# Mutating a nanobody against a plasmid stabilization system protein

The target is a plasmid stabilization system protein from Methanomicrobiales.

Target sequence: MRAAVFFADDRIKESFLALAASTAEDAEIYRCLNEAFDALALNAFCGIQIPKRLIPKSYITKYGIDNLWKYNFHKNWRLMYSVAGDGKTVVALILEWLPHKEYERRFGY

Starting nanobody, numbered sequentially along the chain: EVQLVESGGGVVQPGGSLRLSCAASGFEGRYLYTYWYRQAAGIERELIASIRRSGSTVYADSVKGRFTISRDNSENTMYLQMNSLRAEDTGLYYCVKRYLQYGPINGMRRVWGQGTLVTVSS

The predicted pose of the binder on its target:
């Protein structure tokens, strides 16, 4: 299912843009995120859906979403996104990206 | 240039009900979500309800079962039905919409109304 990719807020959008002009490690994350966004644009459902009962409440209270997906990229990073639509367009809504340790903290492993 | 205008606030006794309205005027782009936020004095704004354009809803635990967000099929008006009101529901209630913002980097833009005051007191 093709989708349009949108950042959920200006803070995460600005964080993404800052990666390109930062360290070499950050520039690699930037490149990998762009590849992830391209994959989501071709198929919004190519990630792994988090079961609804396992969605951390912080995502729900912060964004008012009713679904959460993860997309694995680069060495153990996760792109967290939600799929939304307006009846005509599917949107992959970018929420955040996390290294493995931070992902475990969000989900209480 | 879209503007959101809330109405329906007022003074009500505990256990009472109010229905808030939010009307959009001006050019309205495409949006995904409509929200109600509230703000009590000295506290940060709280997201209390959201409705997706598709019609699905999400509520804060503090209002579940008492508040209902809905919208008019004619599409320019959203509502918050508030039942079994309590003193802690007192505050300024804001309508918010999140619009798609196309550009070199796609993002979202929040538009806030001015707010409508709800006072729950005996």
């Amino acid at each position: 299912m093709r989708a349009a990719v949108f950042f959920a807020d200006d803070r995460i959008k600005e964080s993404f843009l800052a990666l390109a002009a930062s360290t070499a490690e950050d520039a690699e994350i930037y490149r990998c995120l762009n590849e992830a966004f391209d994959a989501l644009a071709l198929n919004a459902f190519c990630g792994i859906q988090i079961p609804k009962r396992l969605i951390p409440k912080s995502y729900i209270t912060k964004y008012g979403i009713d679904n959460l997906w993860k997309y694995n990229f680069h060495k153990n990073w996760r792109l967290m996104y939600s799929v939304a639509g307006d009846g005509k367009t599917v949107v992959a809504l970018i929420l955040e990206w996390l290294p493995h340790k931070e992902y475990e903290r969000r989900f209480g492993y | 240039e879209v503007q959101l205008v809330e109405s329906g606030g007022g003074v009500v006794q505990p256990g009472g009900s109010l229905r808030l309205s939010c009307a959009a005027s001006g050019f309205e782009g495409r949006y995904l979500y409509t929200y109600w936020y509230r703000q009590a004095a000295g506290i940060e704004r709280e997201l209390i309800a959201s409705i997706r354009r598709s019609g699905s809803t999400v509520y804060a635990d503090s209002v579940k079962g008492r508040f209902t967000i809905s919208r008019d099929n004619s599409e320019n008006t959203m509502y918050l039905q508030m039942n079994s009101l309590r003193a802690e529901d007192t505050g300024l209630y804001y309508c918010v919409k999140r619009y798609l913002q196309y550009g070199p980097i796609n993002g979202m833009r929040r538009v806030w109304g001015q707010g409508t005051l709800v006072t729950v007191s005996s």

All structures and binding outcomes here come from computational prediction, and none has been measured experimentally.

Round 1. L32D+R52Y+S54K makes predicted binding much weaker than in the starting design. Originally, L32 in CDR1 rests against target V91, while R52 in CDR2 forms a salt bridge with target D66 and a hydrogen bond to the backbone of target V83. Binder S54 has no consistent partner. The variant cannot be placed reliably on the target. Charging a hydrophobic contact and removing a salt bridge could each be costly, but their effects are not separated here.

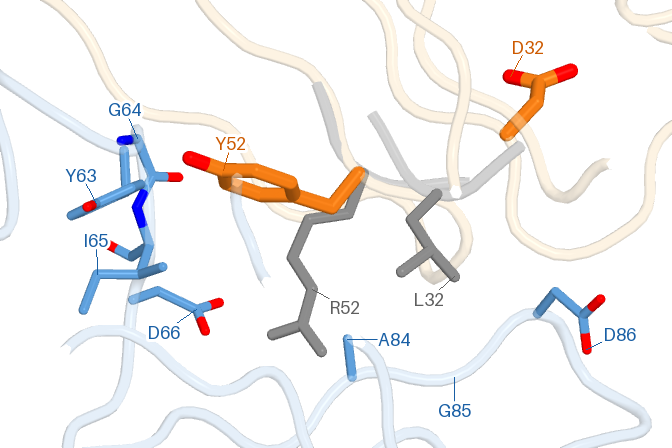
R52Y and L32D, overlaid on the earlier pose near target D66, A84 and D86, with old side chains gray, new ones orange and target residues blue. The close-ups each come from a single predicted structure, whose polar contacts are dashed; some don't hold up in repeat predictions, and the text doesn't count them.

Round 2. With R53V, computed binding goes down. This CDR2 arginine lies against target D86, and the valine variant has no dependable pose. A long, positive side chain probably suits that acidic loop better than a short, nonpolar one.

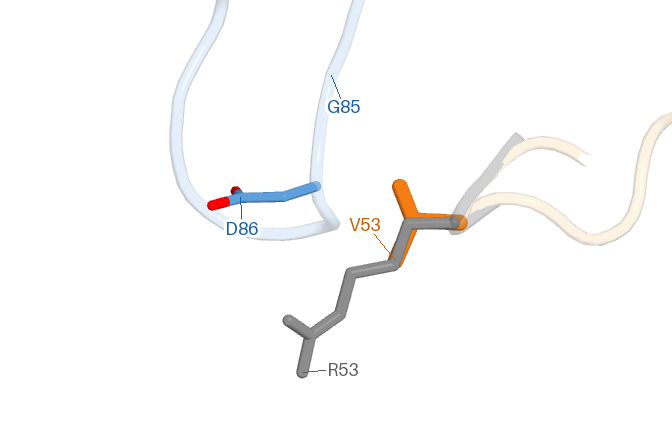
R53V beside target G85 and D86.

Round 3. Y33N+R53H is strongly disfavored by the calculation. Y33 in CDR1 only grazes target G64, I65, S82, A84 and L93, while binder R53 meets target D86. Both replacements are shorter and may leave gaps, though the variant's placement is too uncertain to show this.

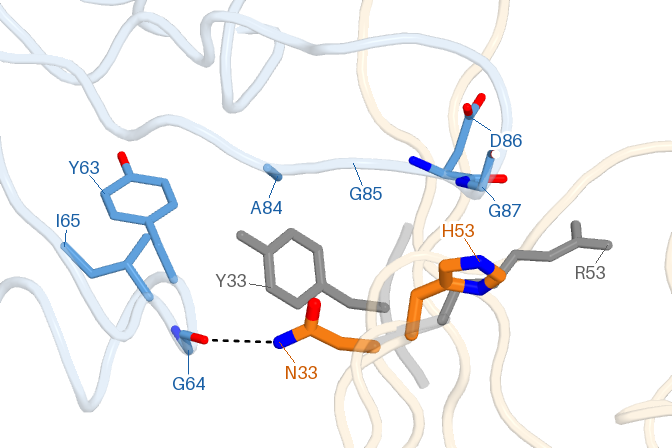
Y33N and R53H near target G64, I65, A84 and D86.

Round 4. The modelled interaction gets much weaker with Y33R+S56G+V58K. In CDR2, V58 sits against target D66 and S56 brushes it. Two new positive charges near an aspartate might seem attractive, yet no reliable complex emerges. Charge alone may not make up for losing the shapes of binder Y33 and V58.

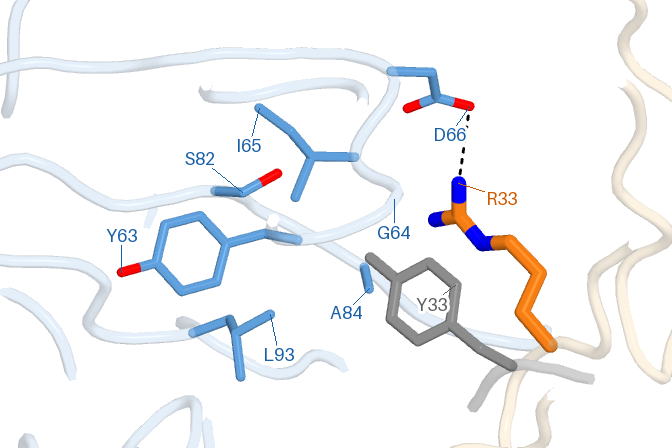
Y33R among target I65, D66, A84 and L93.

Round 5. Y33I+L100V is predicted to weaken binding greatly. L100 in CDR3 leans on F6, in a target strand. Both new side chains are hydrophobic, but they are shorter and branch close to the backbone, so they may fail to reach their partners. The predicted pose is too doubtful to confirm that.

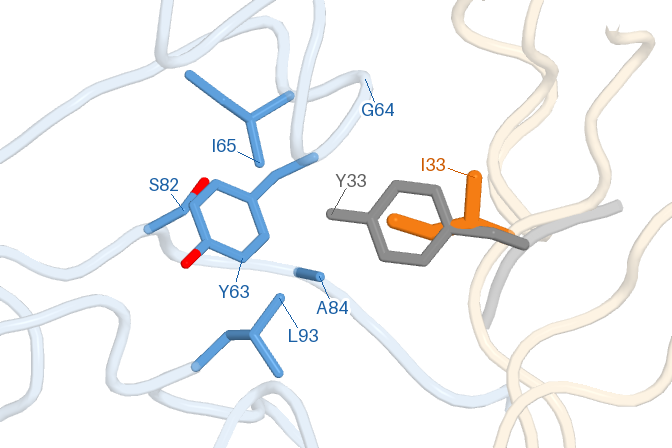
Y33I facing target I65, A84 and L93.

Round 6. Computed binding falls sharply with Y33H+L100Q. A smaller ring replaces the binder's tyrosine, and a polar amide replaces the leucine next to target F6. Again the nanobody finds no convincing position. Loss of nonpolar surface is a plausible cause, although neither mutation can be blamed individually.

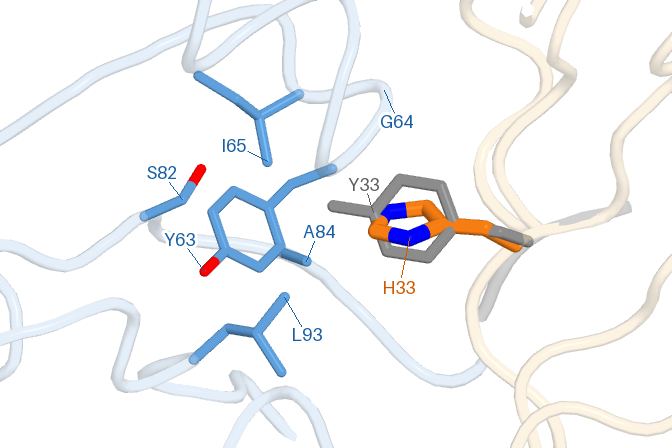
Y33H near target Y63, I65 and L93.

Round 7. Predicted binding is weaker with R30M. R30 in CDR1 makes a salt bridge to target D86 and a hydrogen bond to target T89. Methionine offers much of the length but neither the charge nor the hydrogen bond donors, which may explain why this variant has no settled pose.

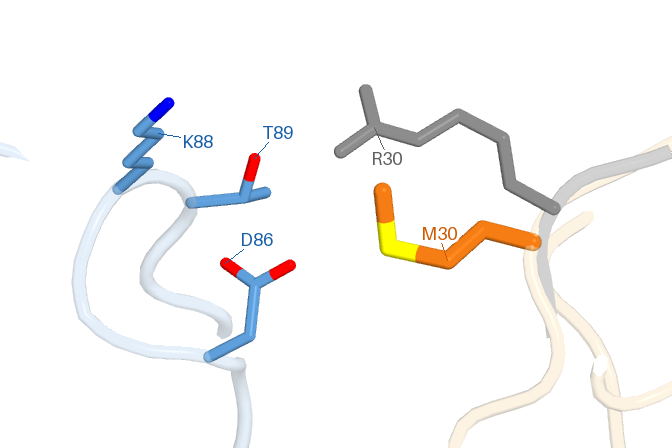
R30M beside target D86, K88 and T89.

Round 8. R110W leaves computed binding about the same. The CDR3 arginine only skims target K62, and tryptophan makes similarly faint contact with target A8, D9 and K62. Neither appears to contribute much in this setting. The starting sequence remains the best design so far.

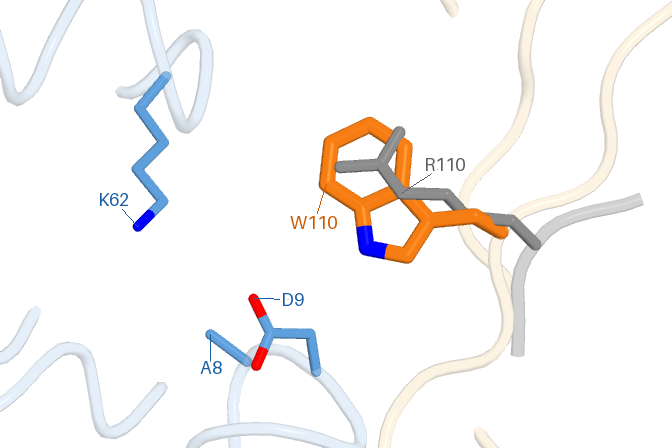
R110W near target A8, D9 and K62.

Round 9. With R98L, the modelled interaction gets much stronger. The CDR3 arginine donates a hydrogen bond to the backbone of target A8, whereas leucine hardly reaches that residue, so the local contacts do not explain the gain. Elsewhere, binder R30 settles against target D86, and binder L32 against target A84 and G85. The smaller side chain may let CDR1 seat more closely. R98L is carried forward.

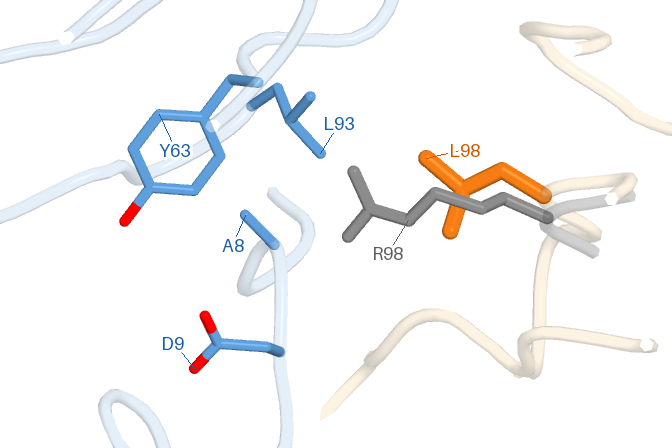
R98L among target A8, D9, Y63 and L93.

Round 10. N106P sends computed binding far below that of the best design so far. N106 in CDR3 hydrogen bonds to the backbone of target V5, lies against target F6 and pairs backbone to backbone with target F7. Proline keeps the latter two interactions but has no donor for the first. That loss, or proline's rigidity, may be costly in this version of the loop, despite a new contact between binder L32 and target L93.

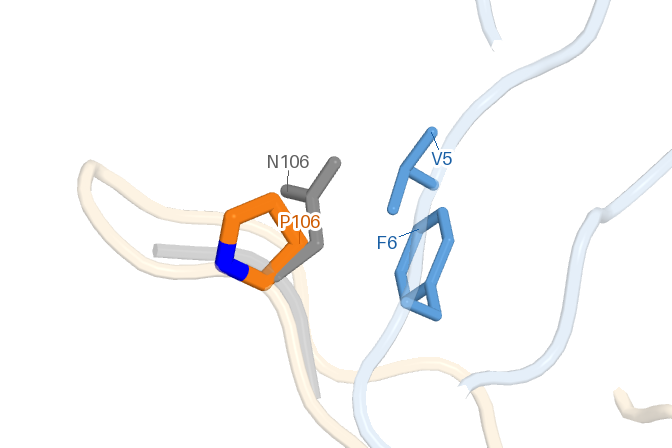
N106P alongside target V5 and F6.

Round 11. Y33R+N106P is heavily disfavored by the calculation. In the best design so far, binder Y33 rests on target I65, and arginine would bring a charge to that hydrophobic spot. The variant cannot be positioned with confidence. Since N106P alone is already damaging here, the arginine's share is unclear.

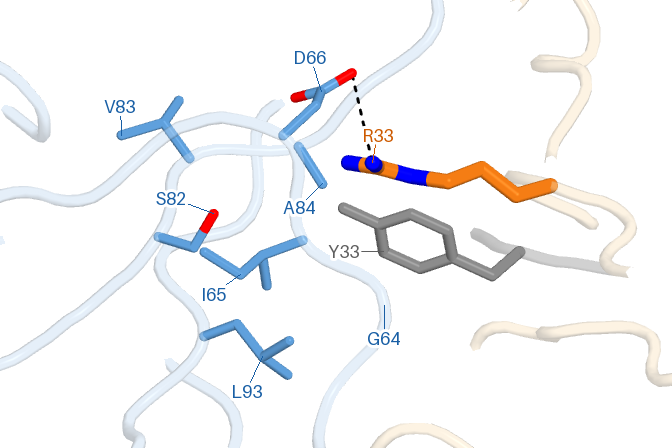
Y33R near target I65, D66, V83 and A84.

Round 12. Predicted binding is far weaker with R30N+Y33W+S50D. The mutations remove binder R30's charge from beside target D86 and enlarge the ring next to target I65. They also put an acid where S50, in CDR2, hydrogen bonds to the backbone of target G64. Lost attraction, crowding and repulsion from target D66 are all possible, with no trustworthy pose to distinguish them.

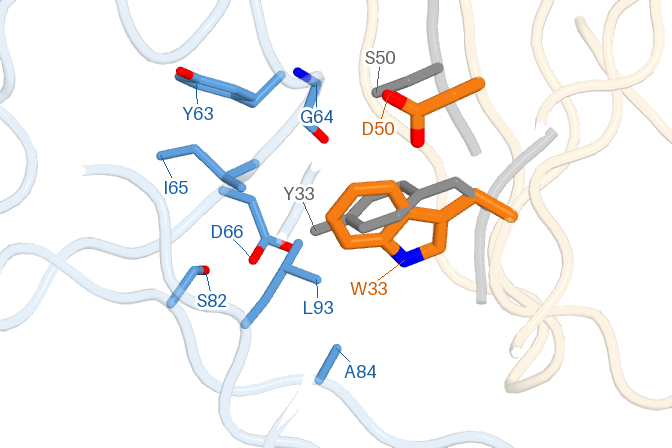
Y33W and S50D near target G64, I65 and D66.

Round 13. L32N+G107M is predicted to weaken binding substantially. Binder L32 covers target A84, G85, D86 and V91, whereas asparagine holds no lasting contact. In CDR3, M107 reaches target F7, D9, D10 and K13, where glycine only brushes target F6 and F7. The pose shifts, making some new contacts but breaking the hydrogen bonds from binder R30 to target T89 and from binder S50 to target G64. Either the missing leucine or the bulky methionine could drive this movement.

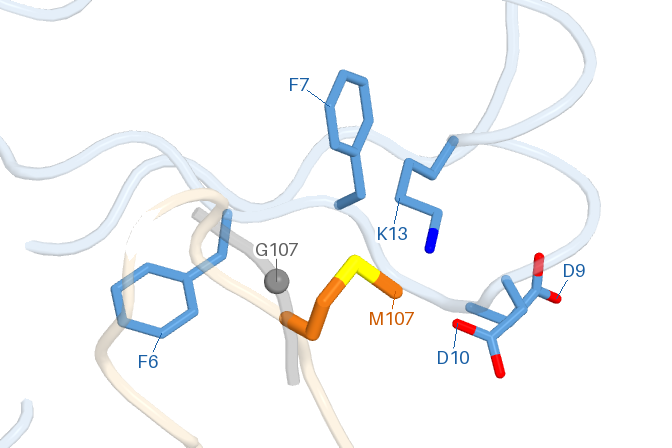
G107M beside target F7, D9, D10 and K13.

Round 14. Computed binding goes up with V58N+G107T. Binder V58 simply touches target G64 and D66, but asparagine hydrogen bonds to target K52 and D66, a sensible match for a charged patch. Binder T107 adds a compact side chain against target F7, D9 and D10. Nearby, binder Y33 trades target I65 for a hydrogen bond to target D66, and binder Y35 replaces S50 in bonding to the backbone of target G64. Binder R53 loses its hydrogen bond to target D86. Both mutations are kept, and their separate contributions are unknown.

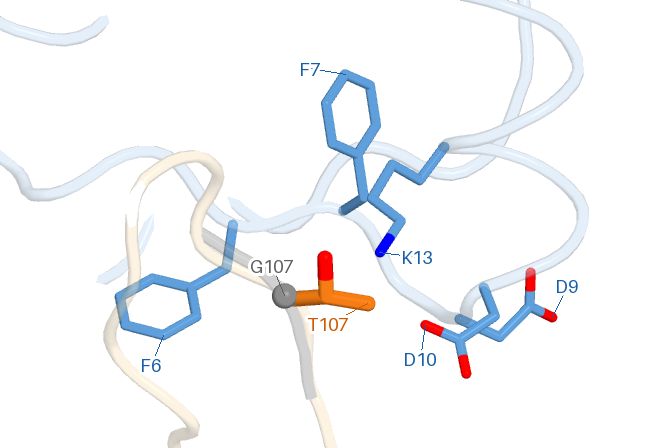
G107T beside target F7, D9 and D10.

Round 15. L98R+N106P+M108A is favored by the calculation and becomes the best design so far. The restored binder R98 hydrogen bonds to the backbones of target A8 and Y63 and lies against target L93. Binder P106 gives up the bond to target V5, and binder A108 lacks methionine's contacts with target A8 and L93, yet both keep their backbone pairing with target F7. Binder R109 gains a salt bridge to target D10, binder R110 moves its hydrogen bond from the backbone of target Y63 to that of K62, and framework Y37 meets target T61. Alanine may free room for arginine beside target L93. This is an inference, but the contrast with rounds 9 and 10 shows how much a residue's value can depend on its neighbors.

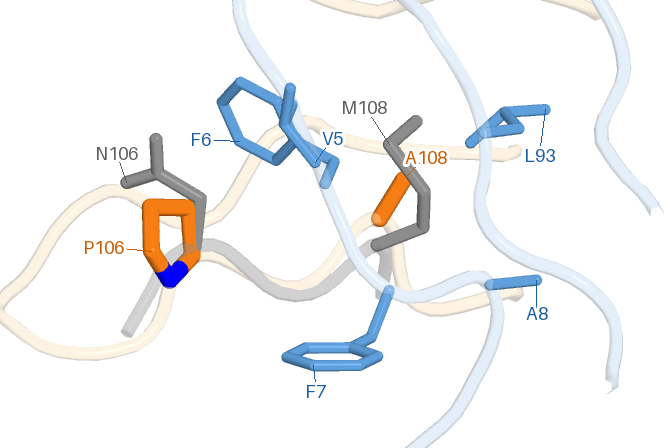
M108A and N106P along target V5, F6, F7, A8 and L93.

Round 16. R52Y makes the modelled interaction much weaker. Tyrosine still touches target D66, but the salt bridge and the hydrogen bond to target V83 disappear. Binder Y33 also loses its hold on target D66, and binder L32 leaves target G85. Tested alone this time, the mutation suggests that the arginine both anchors CDR2 and supports the neighboring CDR1 contacts.

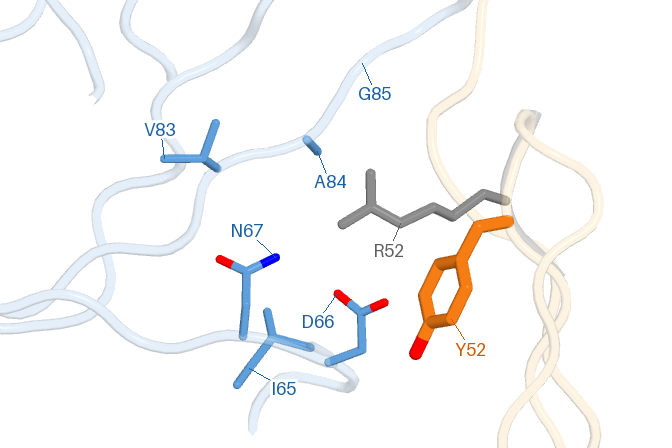
R52Y near target D66, V83 and G85.

Round 17. Predicted binding is essentially unchanged by I105Y, which is not kept. The CDR3 isoleucine nestles against target F7 and the target helix residues K13 and L17. Tyrosine retains these partners and adds target F16. The site seems to accept either bulky side chain, and an extra contact need not bring a benefit.

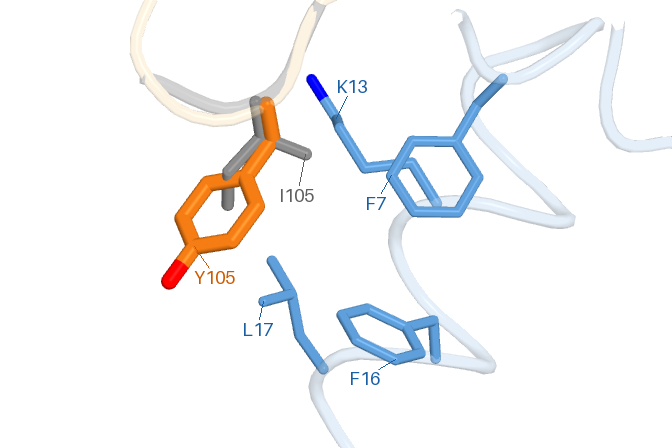
I105Y among target F7, K13, F16 and L17.

Round 18. With R98Y, computed binding goes down. Tyrosine preserves the hydrogen bond to target A8 and the contact with target L93, but not the bond to target Y63. Among other rearrangements, binder Y37 parts from target T61 and binder A108 from target F6. In this version of CDR3, arginine's ability to bridge two stretches of target backbone appears useful.

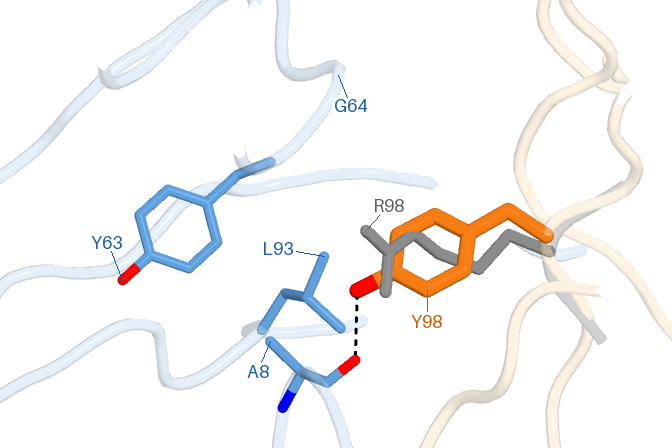
R98Y among target A8, Y63, G64 and L93.

Round 19. R110Y is predicted to weaken binding. Binder R110 now hydrogen bonds to the backbone of target K62 and rests against target Y63. Tyrosine bonds to the backbone of target Y63 instead. Despite gains elsewhere, binder R98 loses target L93 and binder A108 loses target F6. The arginine is more engaged than in round 8, which may be why an aromatic replacement now carries a cost.

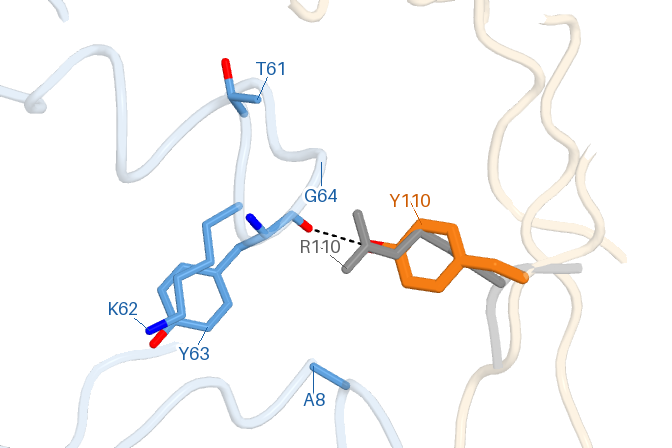
R110Y near target T61, K62 and Y63.

The best design overall comes from round 15, and its predicted binding is much stronger than that of the start, with a confidently modelled interface. It carries V58N+N106P+G107T+M108A, with position 98 back at its original arginine.

Final sequence: EVQLVESGGGVVQPGGSLRLSCAASGFEGRYLYTYWYRQAAGIERELIASIRRSGSTNYADSVKGRFTISRDNSENTMYLQMNSLRAEDTGLYYCVKRYLQYGPIPTARRVWGQGTLVTVSS

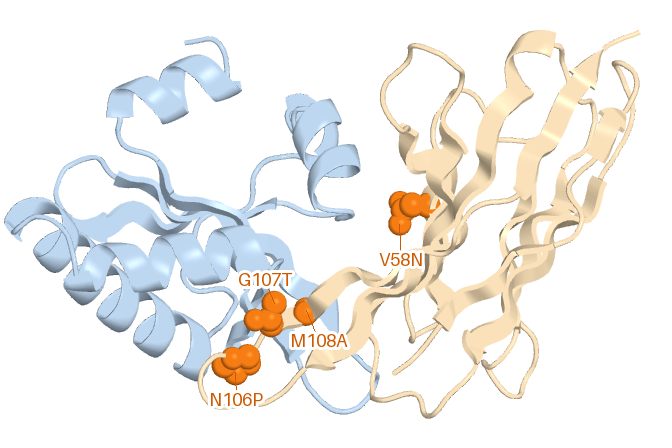
The final complex, with the target pale blue, the binder pale orange and side chains that differ from the start as orange spheres.

Against this target, the predictions favor a CDR3 that pairs its backbone with target F7 through binder positions 106 and 108. Around that pairing, binder L100 and Y102 cover target F6, and either isoleucine or tyrosine at 105 meets the target helix. Compact residues at 106 to 108 are favored in combination with arginine at 98, while binder R109 and R110 reach target D10 and the backbone of target K62.

In CDR1 and CDR2, the predictions favor arginines facing the target's acidic loops: binder R52 at target D66, and binder R30 and R53 at target D86. The best design also has a hydrophobic leucine at 32, tyrosine at 33 and a hydrogen-bonding asparagine at 58, though these positions are only ever mutated alongside others.

The calculations argue against replacing those arginines with uncharged residues, and against combinations that make binder position 32 polar or replace Y33. Proline at 106 calls for care, since it is strongly disfavored alone and is favored only along with other changes in the loop.